The target was a DUF433 domain-containing protein from Planctomycetia.

Target sequence: MPGSVPSARERTAWFLGTPALWPAWPFLPLVRRSQRRLELGVMIDSRSLGLTGRSATVFLANLLALPATLNEFLALPRETFDSAEEVAGAGWCVD

Starting minibinder: MRSLFEGLSAEDRADFRELHREYEALRERARREGASLEELREAEERIFDFLESRSGRRFSPEERERERRAIRREGLLGLFFHDLARRRR

In silico complex, binder last:
């Protein structure tokens, strides 16, 4: 029996921290279930794009229904975390 | 859905991050000191050439001019955002 199988949360945090594997890099769609709602989010690989201060930020957005402009997207509500572990800890999963 | 980088390997993405860093440094210098627009244009052409050669995406001259203006205004994130938005439609 393996002694250190990562949890789903740990696997998620690892994937969030490994943007080279993101299929739609520099964007990653996320989903979170809360009570009776399915919430949609989008992360950006902020470090690779020089967007300091936006690390571990989940924009409350649907990647399949983006606003018309980048500025509108960046103005959307968002949740800011200190780490990928905190993003996963808040219930965000890769969509 | 496909992004500009869907076909890029991890190594190609690393190479692109270096091009991006060089471009943003030059763009910042141009804003602050009025550096040569020719240098900026040359860096932009390297980015388009890289994307064409490594991702299979083609850029017509009209698309390059449009995306160049967007890149200068919004940085490379604008290029990725607009490409994704346009291809989805």
């Amino acid at each position: 029996m393996p002694g250190s199988v990562p949890s789903a949360r740990e696997r998620t945090a690892w994937f969030l921290g490994t943007p080279a594997l993101w299929p739609a890099w520099p964007f990653l769609p996320l989903v979170r279930r809360s009570q009776r709602r399915l919430e949609l989010g989008v992360m950006i690989d902020s470090r690779s794009l020089g967007l300091t201060g936006r690390s571990a930020t989940v924009f409350l957005a649907n990647l399949l229904a983006l606003p018309a402009t980048l500025n509108e997207f960046l103005a959307l509500p968002r949740e800011t975390f200190d780490s990928a572990e905190e993003v996963a800890g808040a219930g965000w999963c890769v969509d | 859905m496909r992004s500009l980088f869907e076909g890029l390997s991890a190594e190609d993405r690393a190479d692109f991050r270096e091009l991006h860093r060089e471009y943003e440094a030059l763009r910042e210098r141009a804003r602050r000191e009025g550096a040569s627009l020719e240098e900026l244009r040359e860096a932009e052409e390297r980015i388009f050439d890289f994307l064409e050669s490594r991702s299979g995406r083609r850029f017509s001259p009209e698309e390059r001019e449009r995306e160049r203006r967007a890149i200068r205004r919004e940085g490379l994130l604008g290029l990725f955002f607009h490409d994704l938005a346009r291809r989805r439609r």

Nothing was measured in a lab: every structure and every outcome was a computed prediction.

We begin with the variant carrying F16->W, F81->L and R88->Y. The predicted verdict: an impaired binder. In the starting design, our template, F16 on helix 1 lay against target W25. On helix 4, F81 sat among target F27, L66, T69, L70 and F73, and R88 touched target L64 and A65. The variant could not be placed reliably on the target, and no single edit could be blamed.

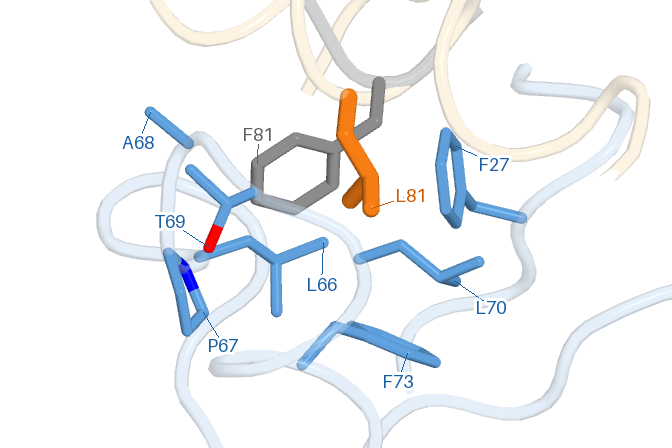
F81->L, with the old side chain gray, the new one orange, and target residues including F27, L66 and F73 blue. Dashes in these pictures mark polar contacts in a single prediction; a bond that most other predictions lack is treated as absent in the text.

The variant with S3->A, L77->A and F81->I was dropped, predicted to bind worse. Binder loop residue S3 had no lasting contact, but L77 on helix 4 nestled against target F27, I44, L49 and L70. Shrinking both L77 and F81 plausibly cost hydrophobic packing, though there was no dependable pose to check.

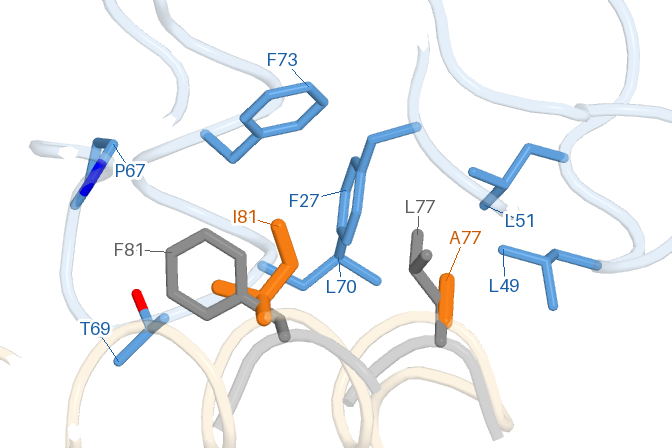
F81->I and L77->A, with target F27, L49, L70 and F73.

Carrying F81->W alone, the binder was impaired in predicted binding relative to the template. Its placement was again uncertain. Tryptophan is aromatic too, but its double ring may have been too large for the pocket between target F27, L66 and F73.

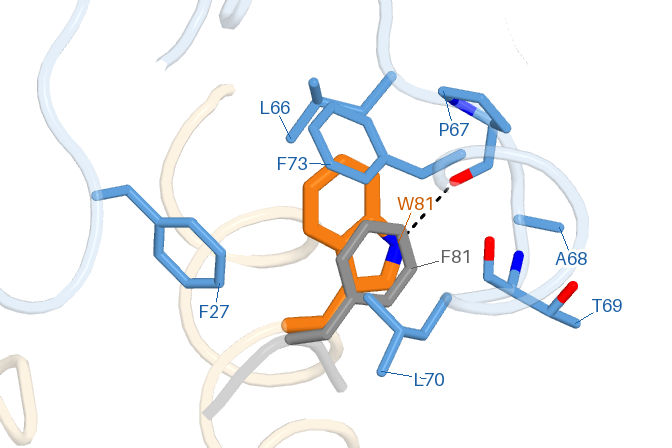
F81->W beside target F27, L66, L70 and F73.

Bearing S3->A, F5->W and H20->R, the binder was expected to bind about as strongly, so the template stayed. Position 3 still had no stable partner. In the same loop, F5 had touched target W25 and P26, whereas W5 touched P23 and W25. On helix 1, R20 preserved the histidine's hydrogen bond to the target S48 backbone and its packing against L49, perhaps explaining the tolerance.

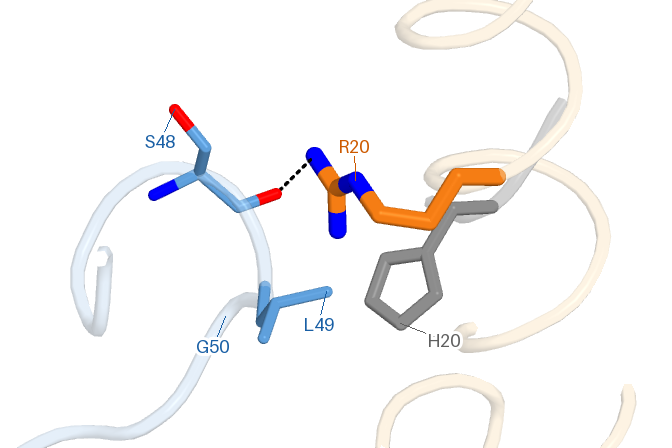
H20->R with target S48, L49 and G50.

Together, F5->W, F80->M and F81->Y rendered the modelled binder stickier toward the target, and this became the template. Binder W5 now lay against target P23, A24 and W25 and hydrogen-bonded to the W22 backbone. On helix 4, F80 had touched target W25, P26, F27 and L49, while M80 kept only P26. Binder Y81 retained the phenylalanine's packing and added hydrogen bonds to the backbone of target P67 and T69.

Elsewhere, binder R17 gained a salt bridge to target D45 and a hydrogen bond to S48, while binder R13 and H20 lost bonds to the backbone of target W22 and S48. Rings that both pack and donate a hydrogen bond may suit this surface, but the credit belonged to the edits as a group.

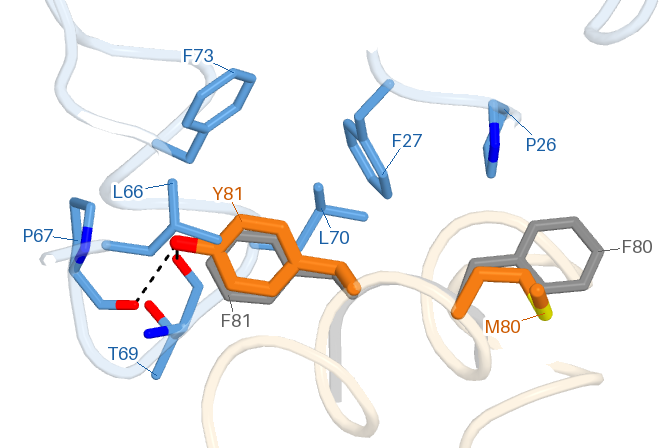
F81->Y and F80->M, with target P26, F27, P67 and T69.

Next came the Y81->K variant. The computed verdict: a severely impaired binder. No trustworthy pose remained. Lysine probably failed to replace the ring's packing while bringing a charge into a largely nonpolar pocket.

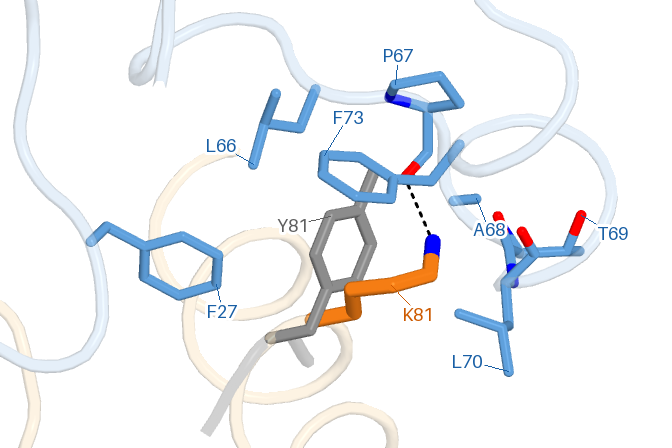
Y81->K among target F27, L66, P67 and F73.

The R46->E variant brought no real gain or loss in predicted binding, and was not kept. Neither side chain at this helix 2 position held a contact with the target, which likely explains why reversing the charge mattered so little.

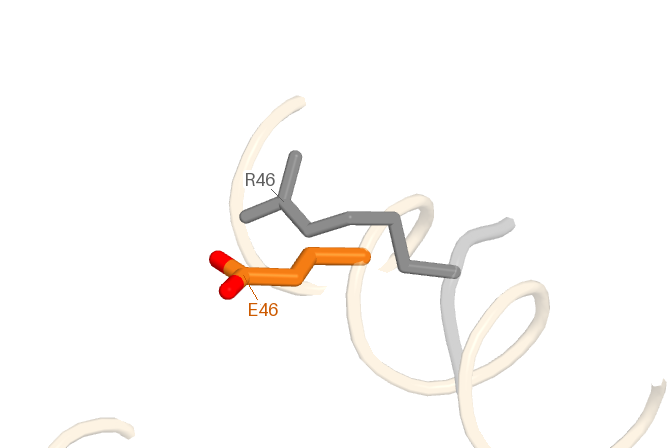
R46->E, with no target residue near enough to draw.

Carrying H20->A and A85->I, the binder was greatly improved in predicted binding and replaced the template. Binder H20 had rested against target W25 and L49, while alanine only grazed these and S48. On helix 4, A85 had hardly reached target L66 and P67, while isoleucine packed against L66. Binder W5 also gained contact with target A20, and binder M80 with target W25. Less bulk on one helix and more on the other may have improved the fit, but neither edit was tested alone.

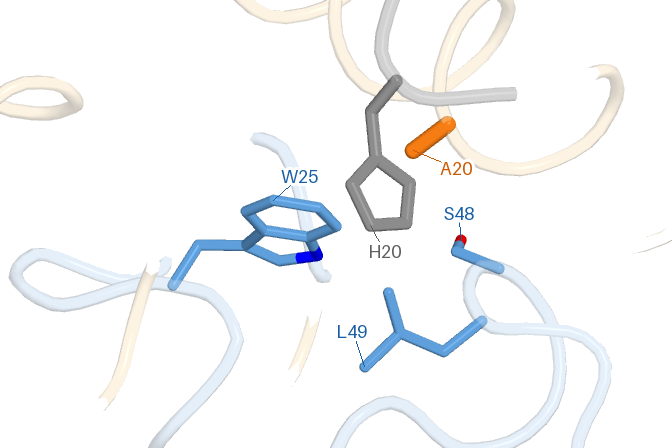
H20->A beside target W25, S48 and L49.

Bearing L77->W, the binder was predicted to bind far less strongly. Tryptophan kept the leucine's target partners, F27, I44, L49 and L70, and added L51, but binder E74 lost touch with target L70. The larger ring may have pushed nearby surfaces apart at a site that leucine already filled.

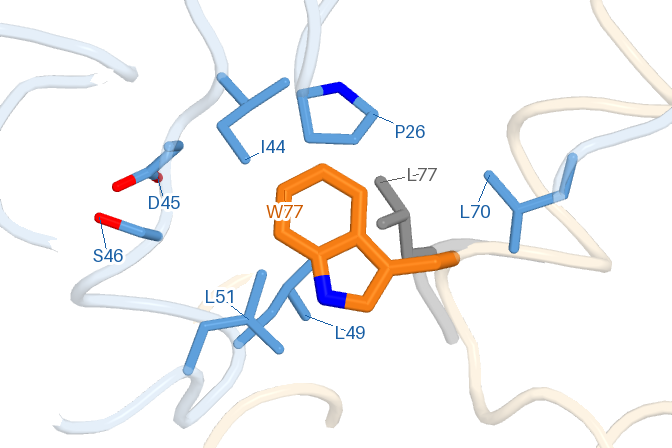
L77->W with target I44, L49, L51 and L70.

R17->Y left the modelled binder about as sticky as before, and was not carried forward. On helix 1, arginine had packed against target P19, A20 and W25 while bonding to D45 and S48. Tyrosine kept those partners, with a hydrogen bond to D45 replacing the salt bridge, which suggested that the charge was dispensable.

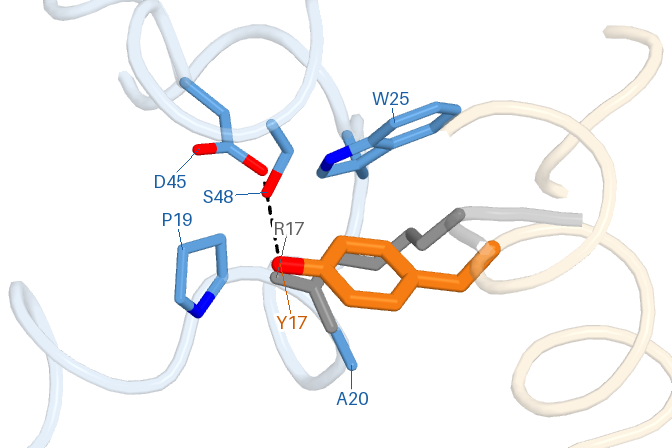
R17->Y with target P19, A20, W25, D45 and S48.

For the E74->T variant, the predicted verdict was an impaired binder. This helix 3 position touched target L70 both before and after the edit, so the contacts did not explain the loss.

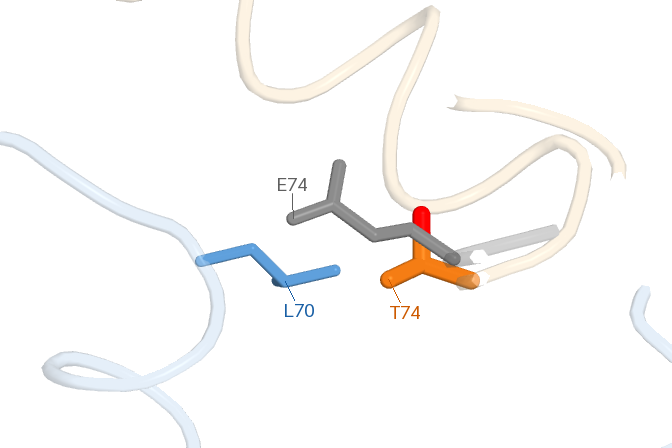
E74->T beside target L70.

The R17->L variant was a keeper, predicted to bind better, and became the template. Leucine retained the packing against target P19, A20 and W25 but gave up the bonds to D45 and S48. Binder R21, a helical turn along, took up packing and hydrogen bonding with target S48. A compact hydrophobic side chain apparently suited this nonpolar patch, and salt bridges often contribute little when they must compete with water.

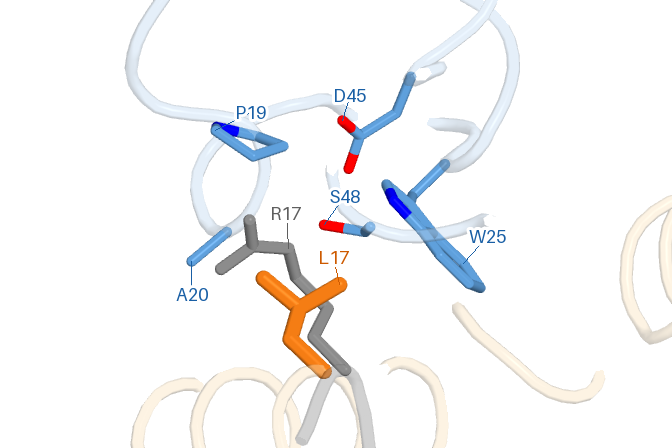
R17->L with target P19, A20, W25, D45 and S48.

Carrying E24->A, the binder was essentially unchanged in predicted binding, and the template kept its glutamate. Both side chains at this helix 1 position touched target L49, so the acidic group seemed to add little.

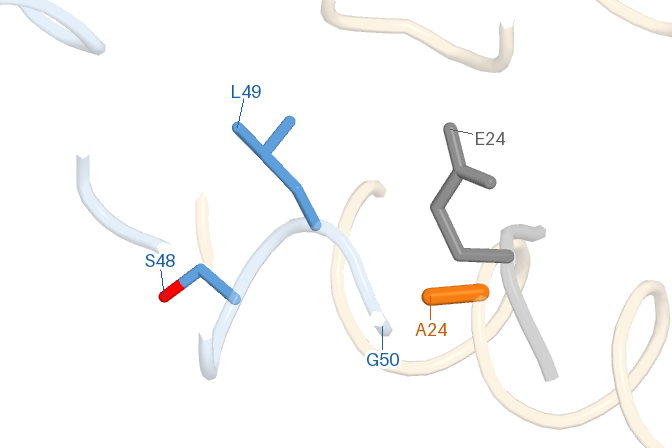
E24->A near target S48, L49 and G50.

Bearing A20->R, the binder was expected to bind much less strongly. In this template the alanine sat against target W25, whereas arginine only brushed R47 and S48. Binder R21 lost its hold on target S48, and binder E24 on target L49. Arginine had been tolerated here earlier, but as a replacement for histidine and among different neighbors. The interface may since have come to depend on a close approach that left it no room.

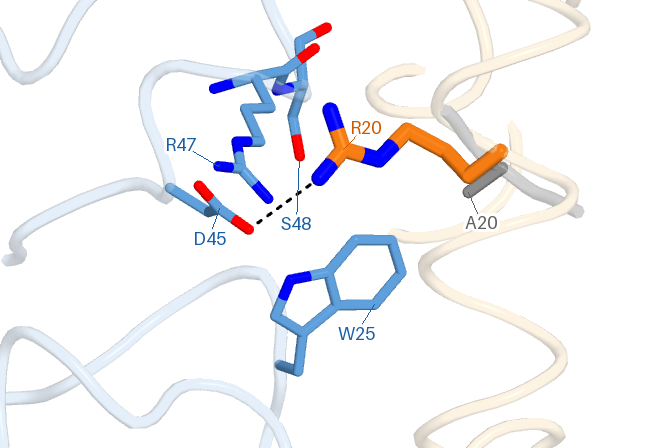
A20->R with target W25, D45, R47 and S48.

Together, L17->R, M80->F and Y81->F, all returns to starting residues, made the modelled binder far less sticky. Binder R17 touched target S48 instead of the P19, A20 and W25 patch. Binder F80 reached target F27 and L49 again, but F81 lacked the tyrosine's contact with F27 and its bond to the P67 backbone. Binder W5 and R88 also lost hydrogen bonds to the target backbone. The changes were widespread and could not be pinned on one edit.

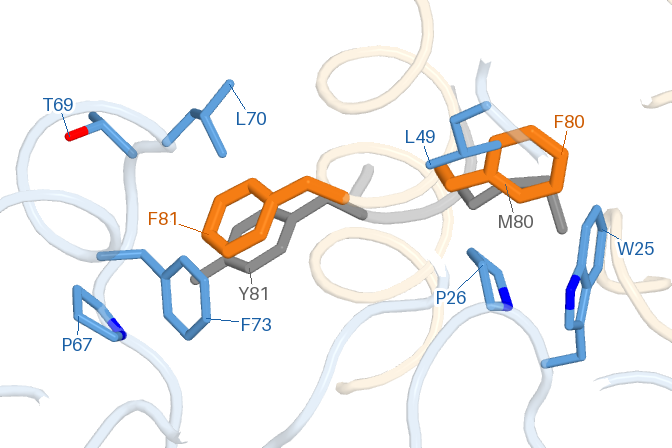
Y81->F and M80->F, with target W25, P26, L49, P67 and F73.

Then came the R88->L variant. The computed verdict: a greatly impaired binder. Near the end of helix 4, arginine had packed against target L64 and hydrogen-bonded to the backbone of L63 and L64. Leucine merely skimmed target L63 and L66. Despite those hydrophobic residues, this spot seemed to call for a long side chain able to donate hydrogen bonds to backbone carbonyls.

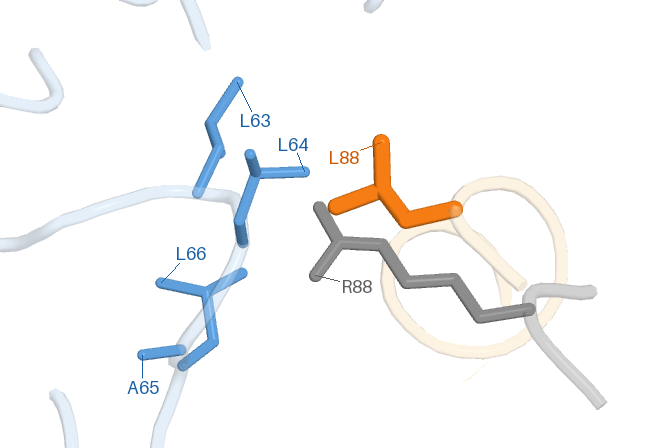
R88->L beside target L63, L64, A65 and L66.

The A20->W variant was dropped, with far worse predicted binding. Tryptophan lost the alanine's contact with target W25 and found no stable replacement. Binder W5 lost its packing against target A20 and A24 and its bond to W22. New contacts formed elsewhere, including binder L76 and M80 with target L49, suggesting that the bulk had shifted the binder.

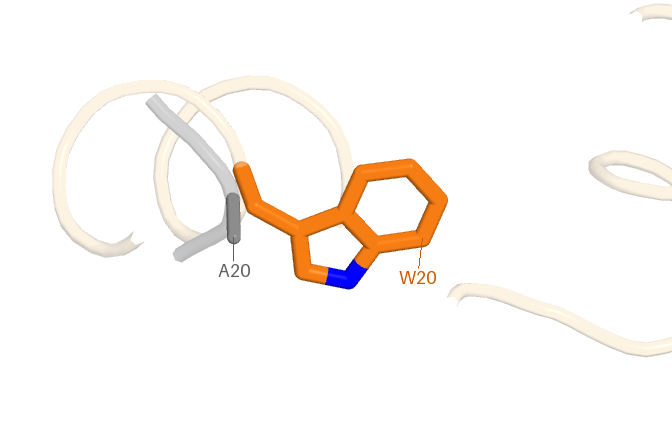
A20->W, with the old binder laid onto the new pose and no target residue near enough to draw.

Carrying A20->Y, the binder fell far below the template in predicted binding. Tyrosine left target W25 to pack against L49 and hydrogen-bond to its backbone, and binder W5 suffered the same losses as in the previous variant. A new local bond apparently could not make up for a disturbed fit.

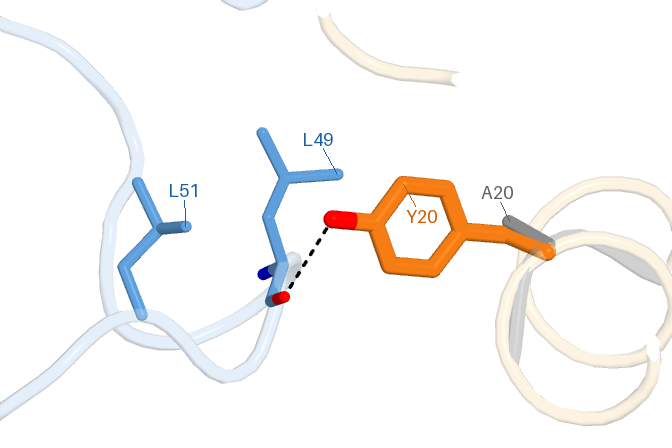
A20->Y with target L49 and L51, the old binder laid onto the new pose.

Bearing L17->S and L76->T, the binder was predicted to bind far less strongly. Serine touched target S48 instead of P19, A20 and W25. On helix 4, L76 had only grazed target L49, and threonine made no lasting contact. Binder W5 again lost its links to target A20, W22 and A24. Lost hydrophobic packing at position 17 seemed the likelier cause, though the edits were not separated.

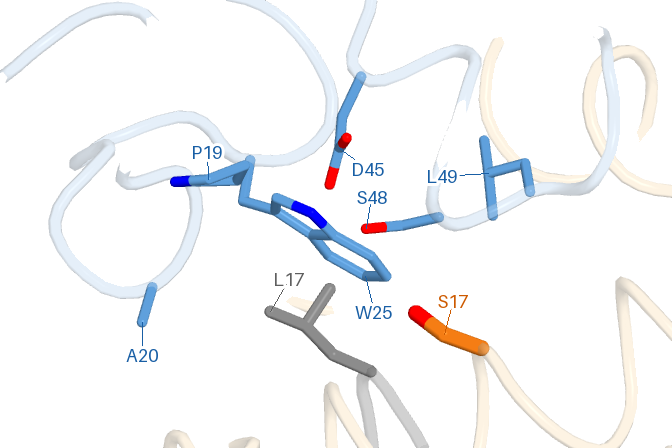
L17->S with target P19, A20, W25 and S48.

The best design overall carried F5->W, R17->L, H20->A, F80->M, F81->Y and A85->I. It had a confidently modelled interface and was predicted to bind far better than the start.

Final sequence: MRSLWEGLSAEDRADFLELAREYEALRERARREGASLEELREAEERIFDFLESRSGRRFSPEERERERRAIRREGLLGLMYHDLIRRRR

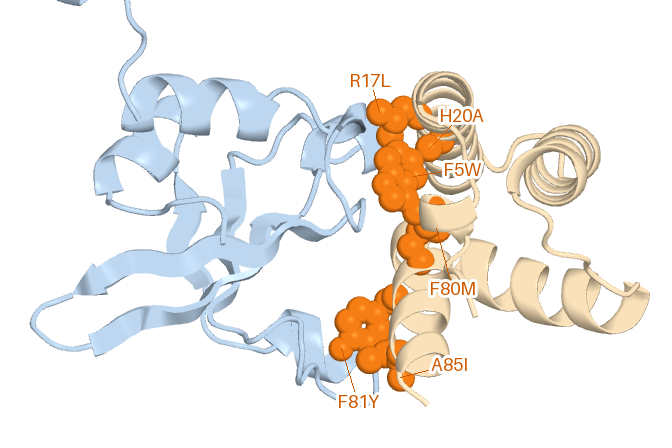
The whole final complex, with the target pale blue, the binder pale orange and side chains that differ from the start as orange spheres.

So what did this target want? The predictions favored closely fitted hydrophobic packing, supported by hydrogen bonds to the target's backbone. On binder helix 4, that meant leucine at 77 against target F27, I44, L49 and L70, tyrosine at 81 in the neighboring pocket and bonded to target P67, and arginine at 88 reaching target L63 and L64. Around target W25, it meant tryptophan at binder position 5, leucine at 17 and a small alanine at 20. Methionine at 80 and isoleucine at 85 added to the packing, although they, like W5 and Y81, were only adopted alongside other edits. Glutamate was preferred to threonine at 74, for unclear reasons.

The predictions argued against bulk at binder position 20 in the final interface, tryptophan at 77 or 81, lysine at 81, and leucine in place of the hydrogen bond donor at 88. With less certainty, because the edits came in groups, they also disfavored serine at 17, alanine at 77 and aliphatic side chains at 81.